# Reading a nanobody's interface with a DUF551 protein

Target, a DUF551 domain-containing protein from Hyphomicrobiales: MWNPIASAPSGPNLQLAVFDQDGVHVLVFPCRKEPMGWKNAATGARVDVHPTHWRPWDPDKSDWDPMQNSH

Starting binder, a nanobody (VHH): EVQLVESGGGLVQAGGSLRLSCAASGSISGYLQMGWYRQAPGKQRVVVASISSEGNTAYSNSVKGRFTISRDNAKNTVYLQMNSLKPEDTAVYYCWLLSNSPGKYWGQGTQVTVSS

In silico complex, binder last:
Amino acid sequence: MWNPIASAPSGPNLQLAVFDQDGVHVLVFPCRKEPMGWKNAATGARVDVHPTHWRPWDPDKSDWDPMQNSH
Amino acid sequence: EVQLVESGGGLVQAGGSLRLSCAASGSISGYLQMGWYRQAPGKQRVVVASISSEGNTAYSNSVKGRFTISRDNAKNTVYLQMNSLKPEDTAVYYCWLLSNSPGKYWGQGTQVTVSS
């Protein structure tokens, strides 16, 4: 259940992913939206990648299905 | 420039174990995450396991409980311990690295074949 990155909210912790021709590349640390990009919400480190999708961060749920996307 | 070198693949009987290694060489600044993908014949490449630079891990449901990802940050190396292997685990396993600059790197892949 992934949302397009353009809809990503500021404020909450998010899980980011990069969808490309090689598959779904999920970032396994919480991220937050910054005015100029993204940061790792756990460490504060800058995340300078080009995410394509987001979902709410859930530290208690580690499973995912990279091949079974929902709308 | 970063190069990723996978090793540890091979032929193994069902129920067996293998340990894959992926060594990253070159200058890595801002390394965020490494992981493993696999691609079985005729199927899409899918993520198997990922580990962040601070040690957070995630696994696909198909391998959870059987595979363990770990890392040695001093060597920029990640490992995939694969236990209780099944024929459906047969695939080319690719190492993957994400850093802030220049983003993503892929290894050449290592073949894992699990026979019944």
């Amino acid at each position: 259940m992934w949302n397009p990155i353009a809809s990503a909210p500021s404020g909450p912790n998010l899980q980011l992913a990069v969808f490309d021709q090689d598959g779904v590349h999920v970032l396994v640390f919480p991220c937050r939206k910054e005015p100029m990009g993204w940061k790792n919400a756990a460490t504060g480190a800058r995340v300078d990648v080009h995410p394509t999708h987001w979902r709410p961060w859930d530290p208690d749920k580690s499973d995912w299905d990279p091949m079974q996307n929902s709308h | 420039e970063v190069q990723l070198v996978e090793s540890g693949g091979g032929l193994v009987q069902a129920g067996g174990s293998l340990r894959l290694s992926c060594a990253a060489s070159g200058s890595i600044s801002g390394y965020l995450q490494m992981g493993w993908y696999r691609q079985a014949p005729g199927k899409q490449r899918v993520v198997v396991a990922s580990i962040s630079s601070e040690g957070n891990t995630a696994y696909s449901n198909s391998v959870k409980g059987r595979f363990t990802i770990s890392r040695d940050n001093a060597k920029n190396t990640v490992y995939l311990q694969m236990n209780s292997l099944k024929p459906e685990d047969t695939a080319v396993y690719y190492c993957w690295l994400l850093s802030n600059s220049p983003g993503k790197y892929w290894g050449q892949g290592t073949q894992v074949t699990v026979s019944s």

The site on the target includes strand residues V18, H25, V26 and N40, along with loop residues around D20, L27 to P30, A42 to V49, and the C-terminal tail. Numbering is sequential along each chain and follows no antibody scheme.

All structures and binding outcomes here are predicted by computation, not measured. Every mutation is in the binder, and each mutant is built on and compared with the baseline, the best design up to that point.

## The edge of CDR2 and the base of CDR3

Q: Y59, in CDR2, only grazes target D63 and W64. Could Y59->F weaken the interaction with the target?

A: Unlikely; predicted binding stays similar, and the baseline is unchanged. F59 makes a backbone-to-backbone hydrogen bond with target W64, while binder V46 loses contact with target M67. The tyrosine hydroxyl seems to contribute little.

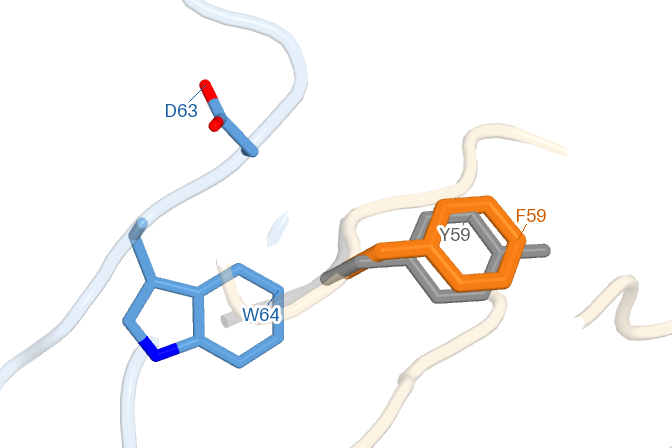
Y59->F beside target D63 and W64, with the old side chain gray, the new one orange and target residues blue. These views use one predicted model apiece and draw its polar contacts as dashes; the description keeps to bonds found in a majority of the models.

Q: W96, in CDR3, rests against target H25. Does W96->T reduce binding?

A: Yes, it is predicted to, and the mutant has no reliable pose. Threonine is probably too small to replace the broad aromatic face that tryptophan offers the histidine.

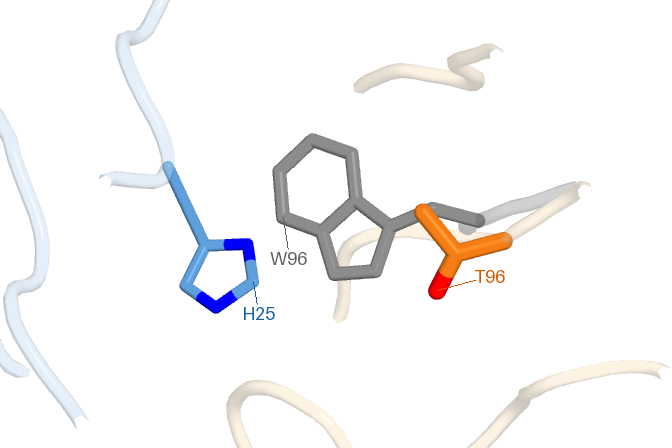
W96->T next to target H25.

## Facing target V26 to F29 and R46 to D48

Q: S52, in CDR2, lightly brushes target V28 and F29. In which direction would S52->Y shift affinity?

A: Downward; predicted affinity drops sharply, and no dependable pose emerges. Light contact need not mean spare room: the serine may occupy a gap too narrow for a ring.

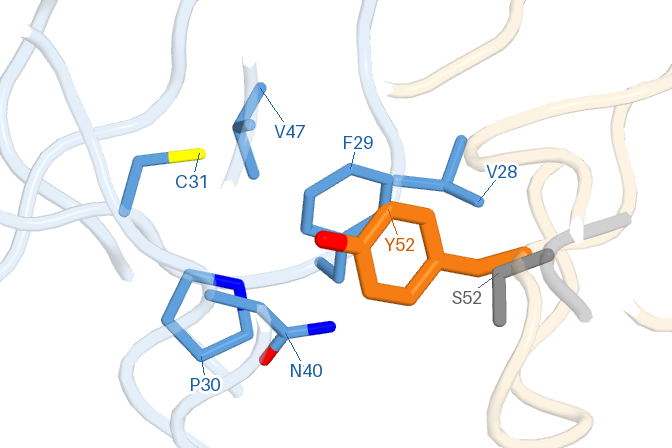
S52->Y laid onto the earlier design's pose, near target V28, F29, P30 and N40.

Q: At the same serine beside target V28 and F29, which way does S52->W push binding?

A: Far downward in the prediction, again without a trustworthy pose. Tryptophan is bulkier still, so this result also fits a cramped position.

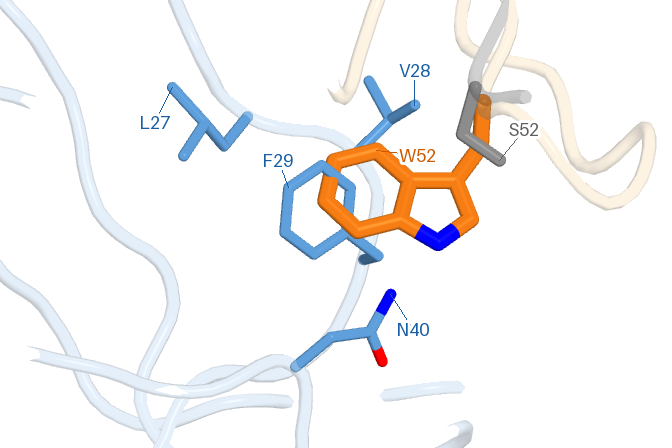
S52->W laid onto the earlier design's pose, near target L27, V28, F29 and N40.

Q: Q33, in CDR1, hydrogen-bonds to the backbone of target V26 and V28 and lies against L27 and V28. Is binding increased, decreased or unchanged by Q33->F?

A: Predicted binding is greatly decreased, and the mutant cannot be placed with confidence. Although these target residues are hydrophobic, their exposed backbone is polar. A phenyl ring cannot pair with it as glutamine's amide does, which likely explains the loss.

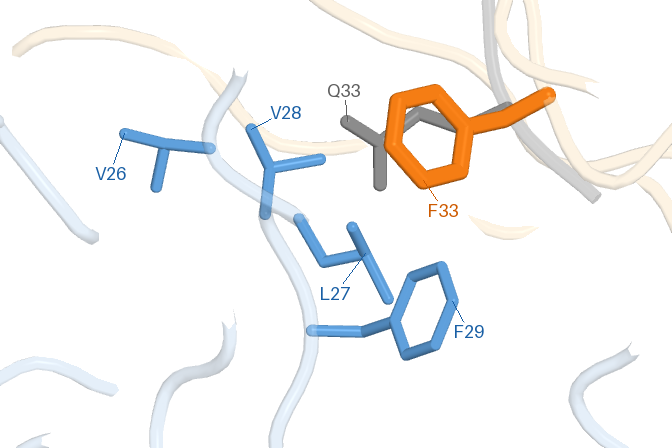
Q33->F alongside target V26, L27, V28 and F29.

Q: N100, in CDR3, hydrogen-bonds to the backbone of target R46 and D48 and touches target V47 and D48. Could N100->L weaken the interaction?

A: Yes, it likely weakens it, and the model finds no convincing pose. Leucine is close to asparagine in size and shape, so the missing hydrogen bonds are the probable cause.

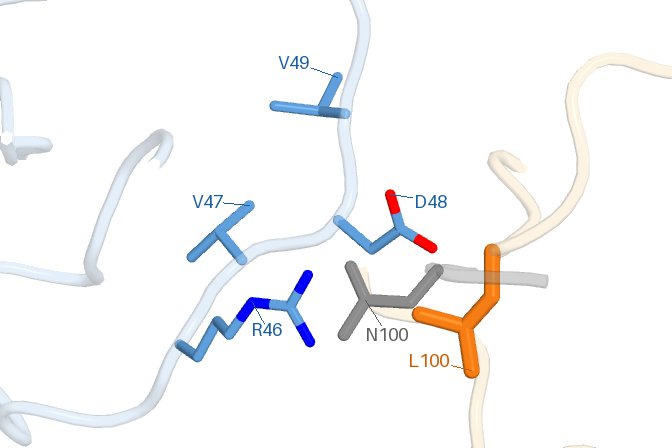
N100->L beside target R46, V47, D48 and V49.

## CDR2 near target W64, and the CDR3 loop

Q: A58, in CDR2, sits against target V28 and W64. Does A58->G reduce binding?

A: No, predicted binding increases, and this mutant becomes the baseline. G58 only skims the same residues, so added contact does not explain the gain. Removing the methyl group may relieve crowding or let the backbone settle.

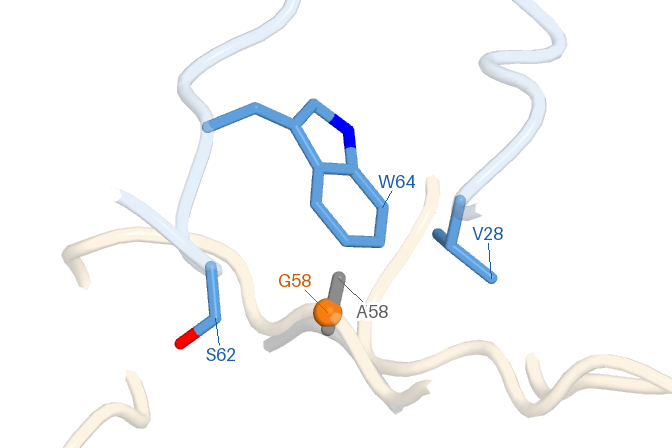
A58->G near target V28, S62 and W64.

Q: K104, in CDR3, forms salt bridges with target D20 and D22 and touches H25. In which direction would K104->M shift affinity?

A: Downward; affinity likely drops, so lysine stays for now. M104 lies against target V18 and H25 but has no charge to offer the aspartates. On this baseline, the nonpolar contact apparently does not repay the lost salt bridges.

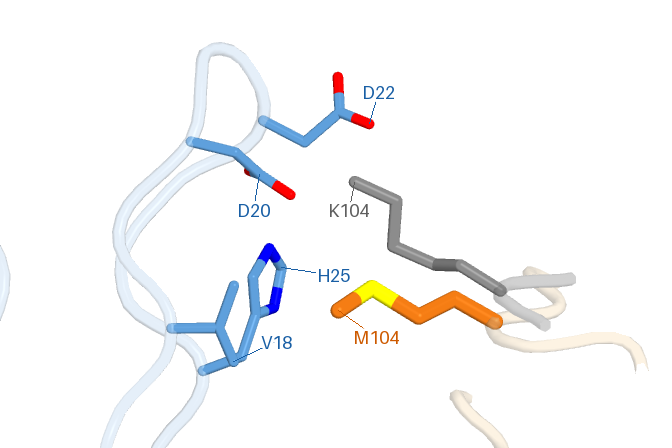
K104->M among target V18, D20, D22 and H25.

Q: With G58 in place, N100 still bonds to the backbone of target R46 and D48 and touches target V47 and D48. Which way does N100->L push binding here?

A: Steeply downward, according to the model. The pose shifts, and L100 keeps only a contact with target D48. Binder L32 reaches target V47, but binder S50 and L98 lose target V28 and V49, respectively. The amide seems to anchor CDR3 on both baselines.

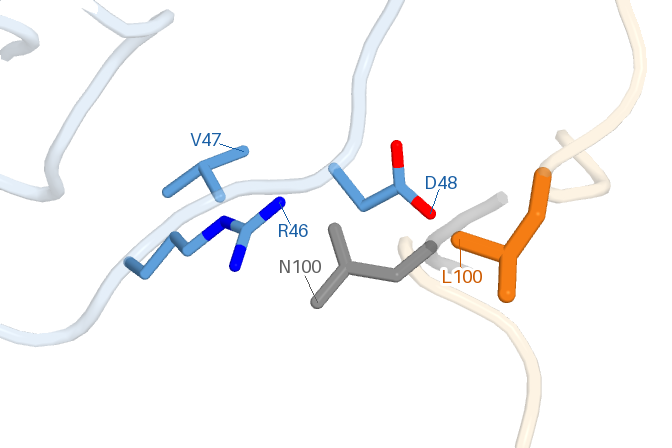
N100->L near target R46, V47 and D48.

Q: P102, in CDR3, rests on target H50. Is binding increased, decreased or unchanged by P102->T?

A: Decreased, by prediction. T102 makes no lasting contact with the target. Binder L32 gains target V47, while binder S50, L98 and N100 lose their packing against target V28, V49 and D48, respectively. Proline's rigid ring may hold the loop in a shape that serves its neighbors.

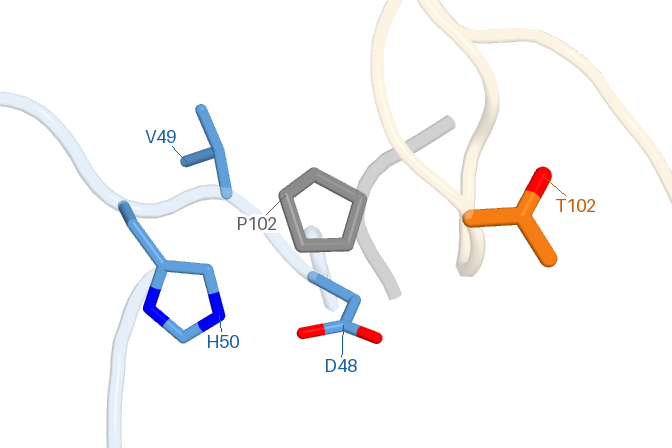
P102->T beside target D48, V49 and H50.

## Around target V28 and F29

Q: S50, in CDR2, touches target V28. Could S50->L weaken the interaction?

A: Unlikely; it is predicted to strengthen it, and L50 joins G58 in the baseline. The leucine reaches target V26 and W64 as well as V28. It probably fills a hydrophobic hollow that the small, polar serine leaves partly empty.

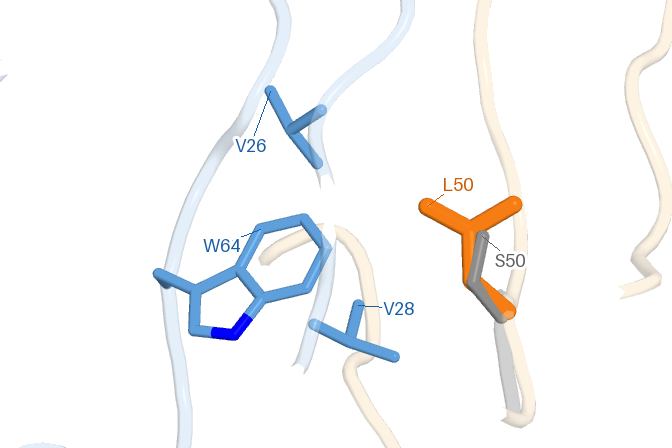
S50->L among target V26, V28 and W64.

Q: L32, in CDR1, leans on target F29. Does L32->D reduce binding?

A: Yes, predicted binding falls heavily. D32 still touches F29, and binder L98 gains target L27. However, binder N56 loses target V28, and binder N100 and S101 lose hydrogen bonds to the backbone of target R46 and D48, respectively. A carboxylate is likely costly to bury against a phenyl ring, and the disturbance appears to spread to CDR3.

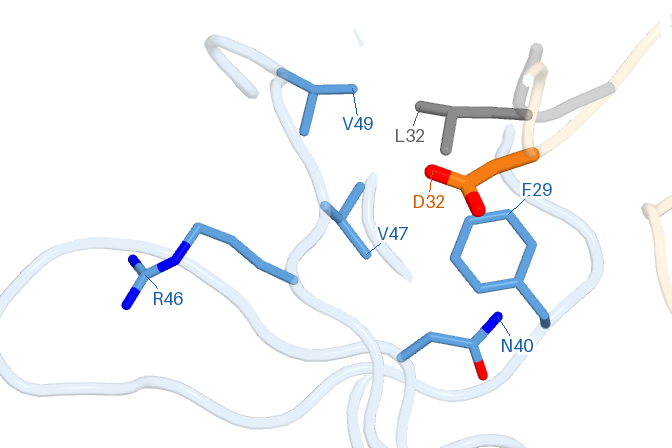
L32->D near target F29, N40, R46 and V47.

Q: In this baseline, S52 sits against target F29. In which direction would S52->V shift affinity?

A: Downward; expected affinity drops a long way, with no reliable pose. Even a small branched side chain fares poorly, as the aromatic ones do. The position may be very tight, or may depend on the hydroxyl that all these substitutions remove from that spot.

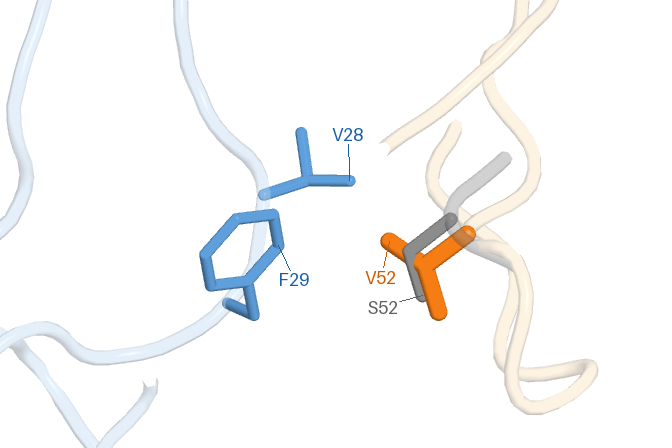
S52->V beside target V28 and F29.

Q: N56, in CDR2, touches target V28, and K104, in CDR3, forms a salt bridge with target D20. Which way does N56->R + K104->M push binding?

A: Upward in the prediction, and both mutations enter the baseline. R56 stretches along target V28, F29 and P30, while M104 trades the salt bridge for contact with target V18 and H25. The pose shifts: binder L32 gains target V47, and binder V47 and L50 reach target S70 and M67, respectively. Binder S101 and P102 let go of target D48 to H50.

Since K104->M alone lowers predicted binding on an earlier baseline, arginine's long reach is a tempting explanation. But N56->R is not tested alone and the pose differs, so the credit belongs to the pair.

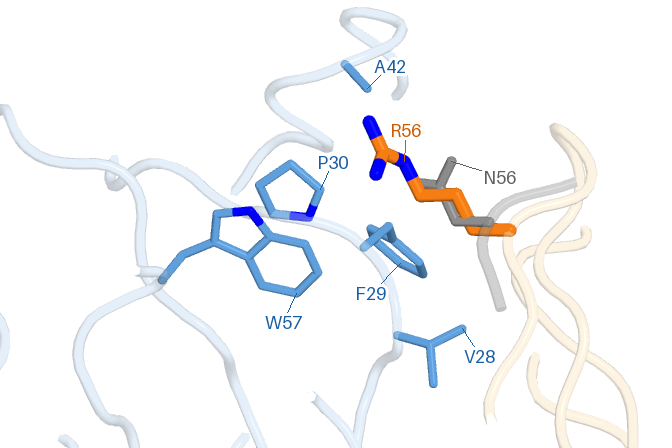
N56->R near target V28, F29, P30 and W57.

Q: R56 now lies along target V28, F29 and P30. Is binding increased, decreased or unchanged by R56->V?

A: Predicted binding is strongly decreased. V56 reaches only V28. Binder V47 and L50 lose target M67, and new contacts elsewhere, including a hydrogen bond from binder W106 to target D22, evidently do not compensate. Length seems to matter here: valine, like the original asparagine, stops short of F29 and P30.

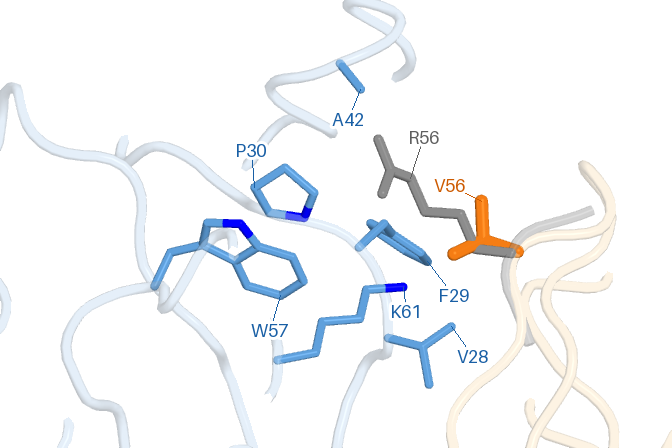
R56->V near target V28, F29 and P30.

Q: L32 now touches both target F29 and target V47. Could L32->F weaken the interaction?

A: Yes, it likely weakens it greatly. F32 keeps both contacts and adds target R46, but binder K64 loses its salt bridge with target D65, and binder V47 loses target S70. The rigid ring may nudge the whole binder out of place. Together with L32->D, this suggests a need for both nonpolar character and moderate size.

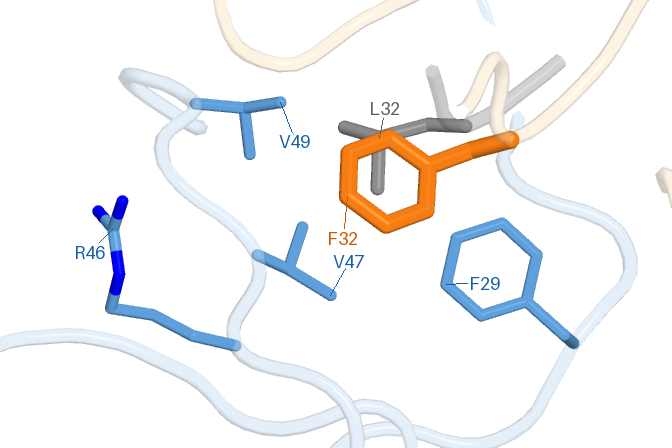
L32->F among target F29, R46, V47 and V49.

## CDR2 and its neighbors, from target N40 to M67

Q: E54, in CDR2, hydrogen-bonds to target N40 and touches T43. Does E54->Q reduce binding?

A: Yes, and the predicted loss is large. Q54 keeps T43 but loses the bond to N40. Binder L50 and R56 gain target V26 and W57, respectively, while contacts with target M67 and S70 disappear. A carboxylate accepts hydrogen bonds more strongly than a neutral amide, which may be why so modest a change costs so much.

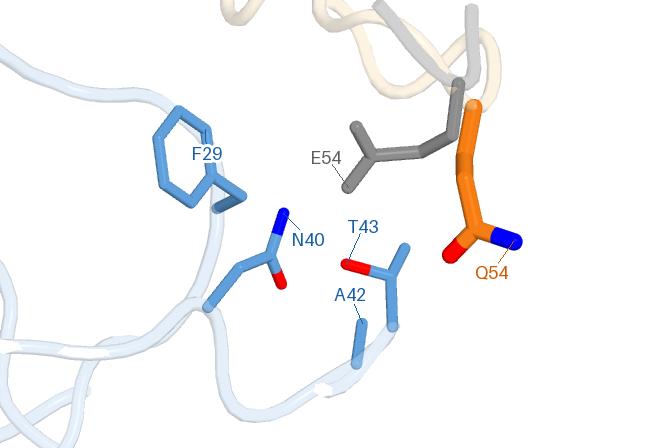
E54->Q beside target N40, A42 and T43.

Q: S52 rests against target F29, while S99, in CDR3, just grazes target V49. In which direction would S52->G + S99->R shift affinity?

A: Downward; affinity likely drops steeply. G52 only brushes target V28, and R99 makes slight contact with target D48, without a salt bridge. The pose shifts, taking binder L32 off target F29 and V47, while binder V47 moves from target M67 to W64 and P66. Losing the serine at 52 may contribute, but neither mutation is tested alone.

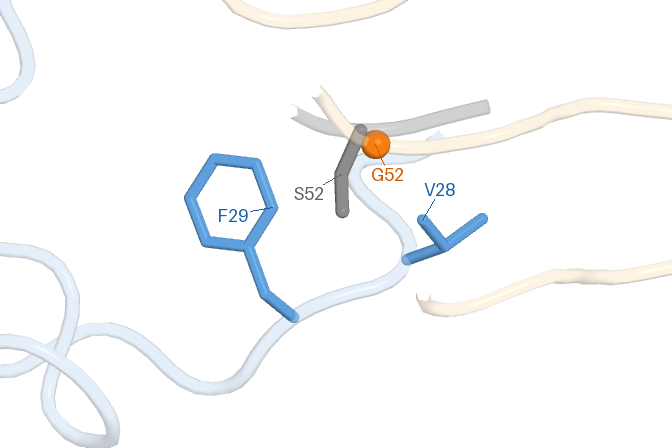
S52->G near target V28 and F29.

Q: L50 now lies against target V28 and M67. Which way does L50->Y push binding?

A: Far downward, as modelled, so leucine stays. Y50 keeps V28 but meets target W64 in place of M67, and binder V47 loses target S70. The hollow probably suits a medium aliphatic side chain, with serine too small and tyrosine too bulky or rigid.

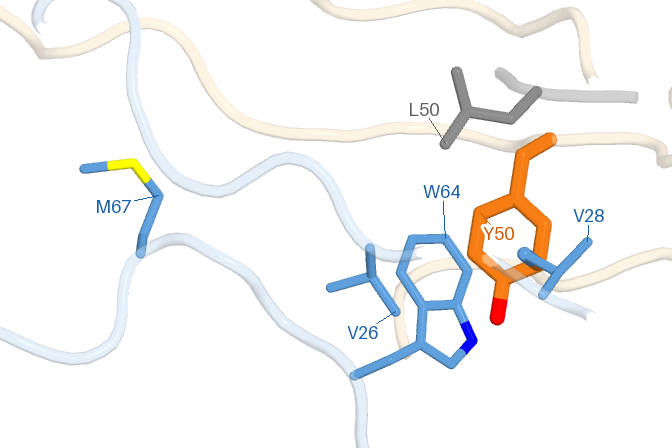
L50->Y among target V26, V28, W64 and M67.

## What this target wants from a binder

The best design carries S50->L + N56->R + A58->G + K104->M. It is predicted to bind far better than the starting nanobody, with a confidently modelled interface.

Final binder: EVQLVESGGGLVQAGGSLRLSCAASGSISGYLQMGWYRQAPGKQRVVVALISSEGRTGYSNSVKGRFTISRDNAKNTVYLQMNSLKPEDTAVYYCWLLSNSPGMYWGQGTQVTVSS

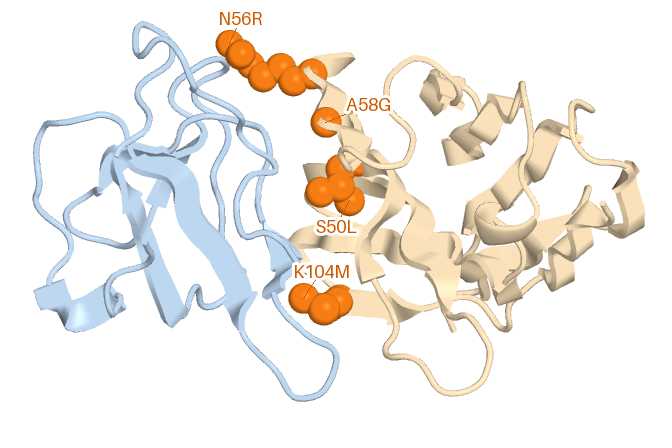
The whole final complex, with the target pale blue, the binder pale orange and side chains that differ from the start as orange spheres.

The predictions favor closely fitted packing around target V28 and F29. On the binder, that means leucine at 32 and 50, a long arginine at 56, serine at 52 and glycine at 58. They also favor tryptophan at 96 against target H25, and proline at 102 on the baseline where it is tested.

Polar anchors are favored alongside this packing: binder Q33 for the backbone of target V26 and V28, binder N100 for the backbone of target R46 and D48, and binder E54 for target N40. Position 104 is less settled, since methionine against target V18 and H25 is favored only in company with R56.

The predictions argue against aromatic rings at binder positions 32, 33, 50 and 52, even valine at 52, a negative charge at 32, and shortening 56 or 96. They also disfavor replacing the backbone-binding amides with hydrophobic groups or removing the charge at 54.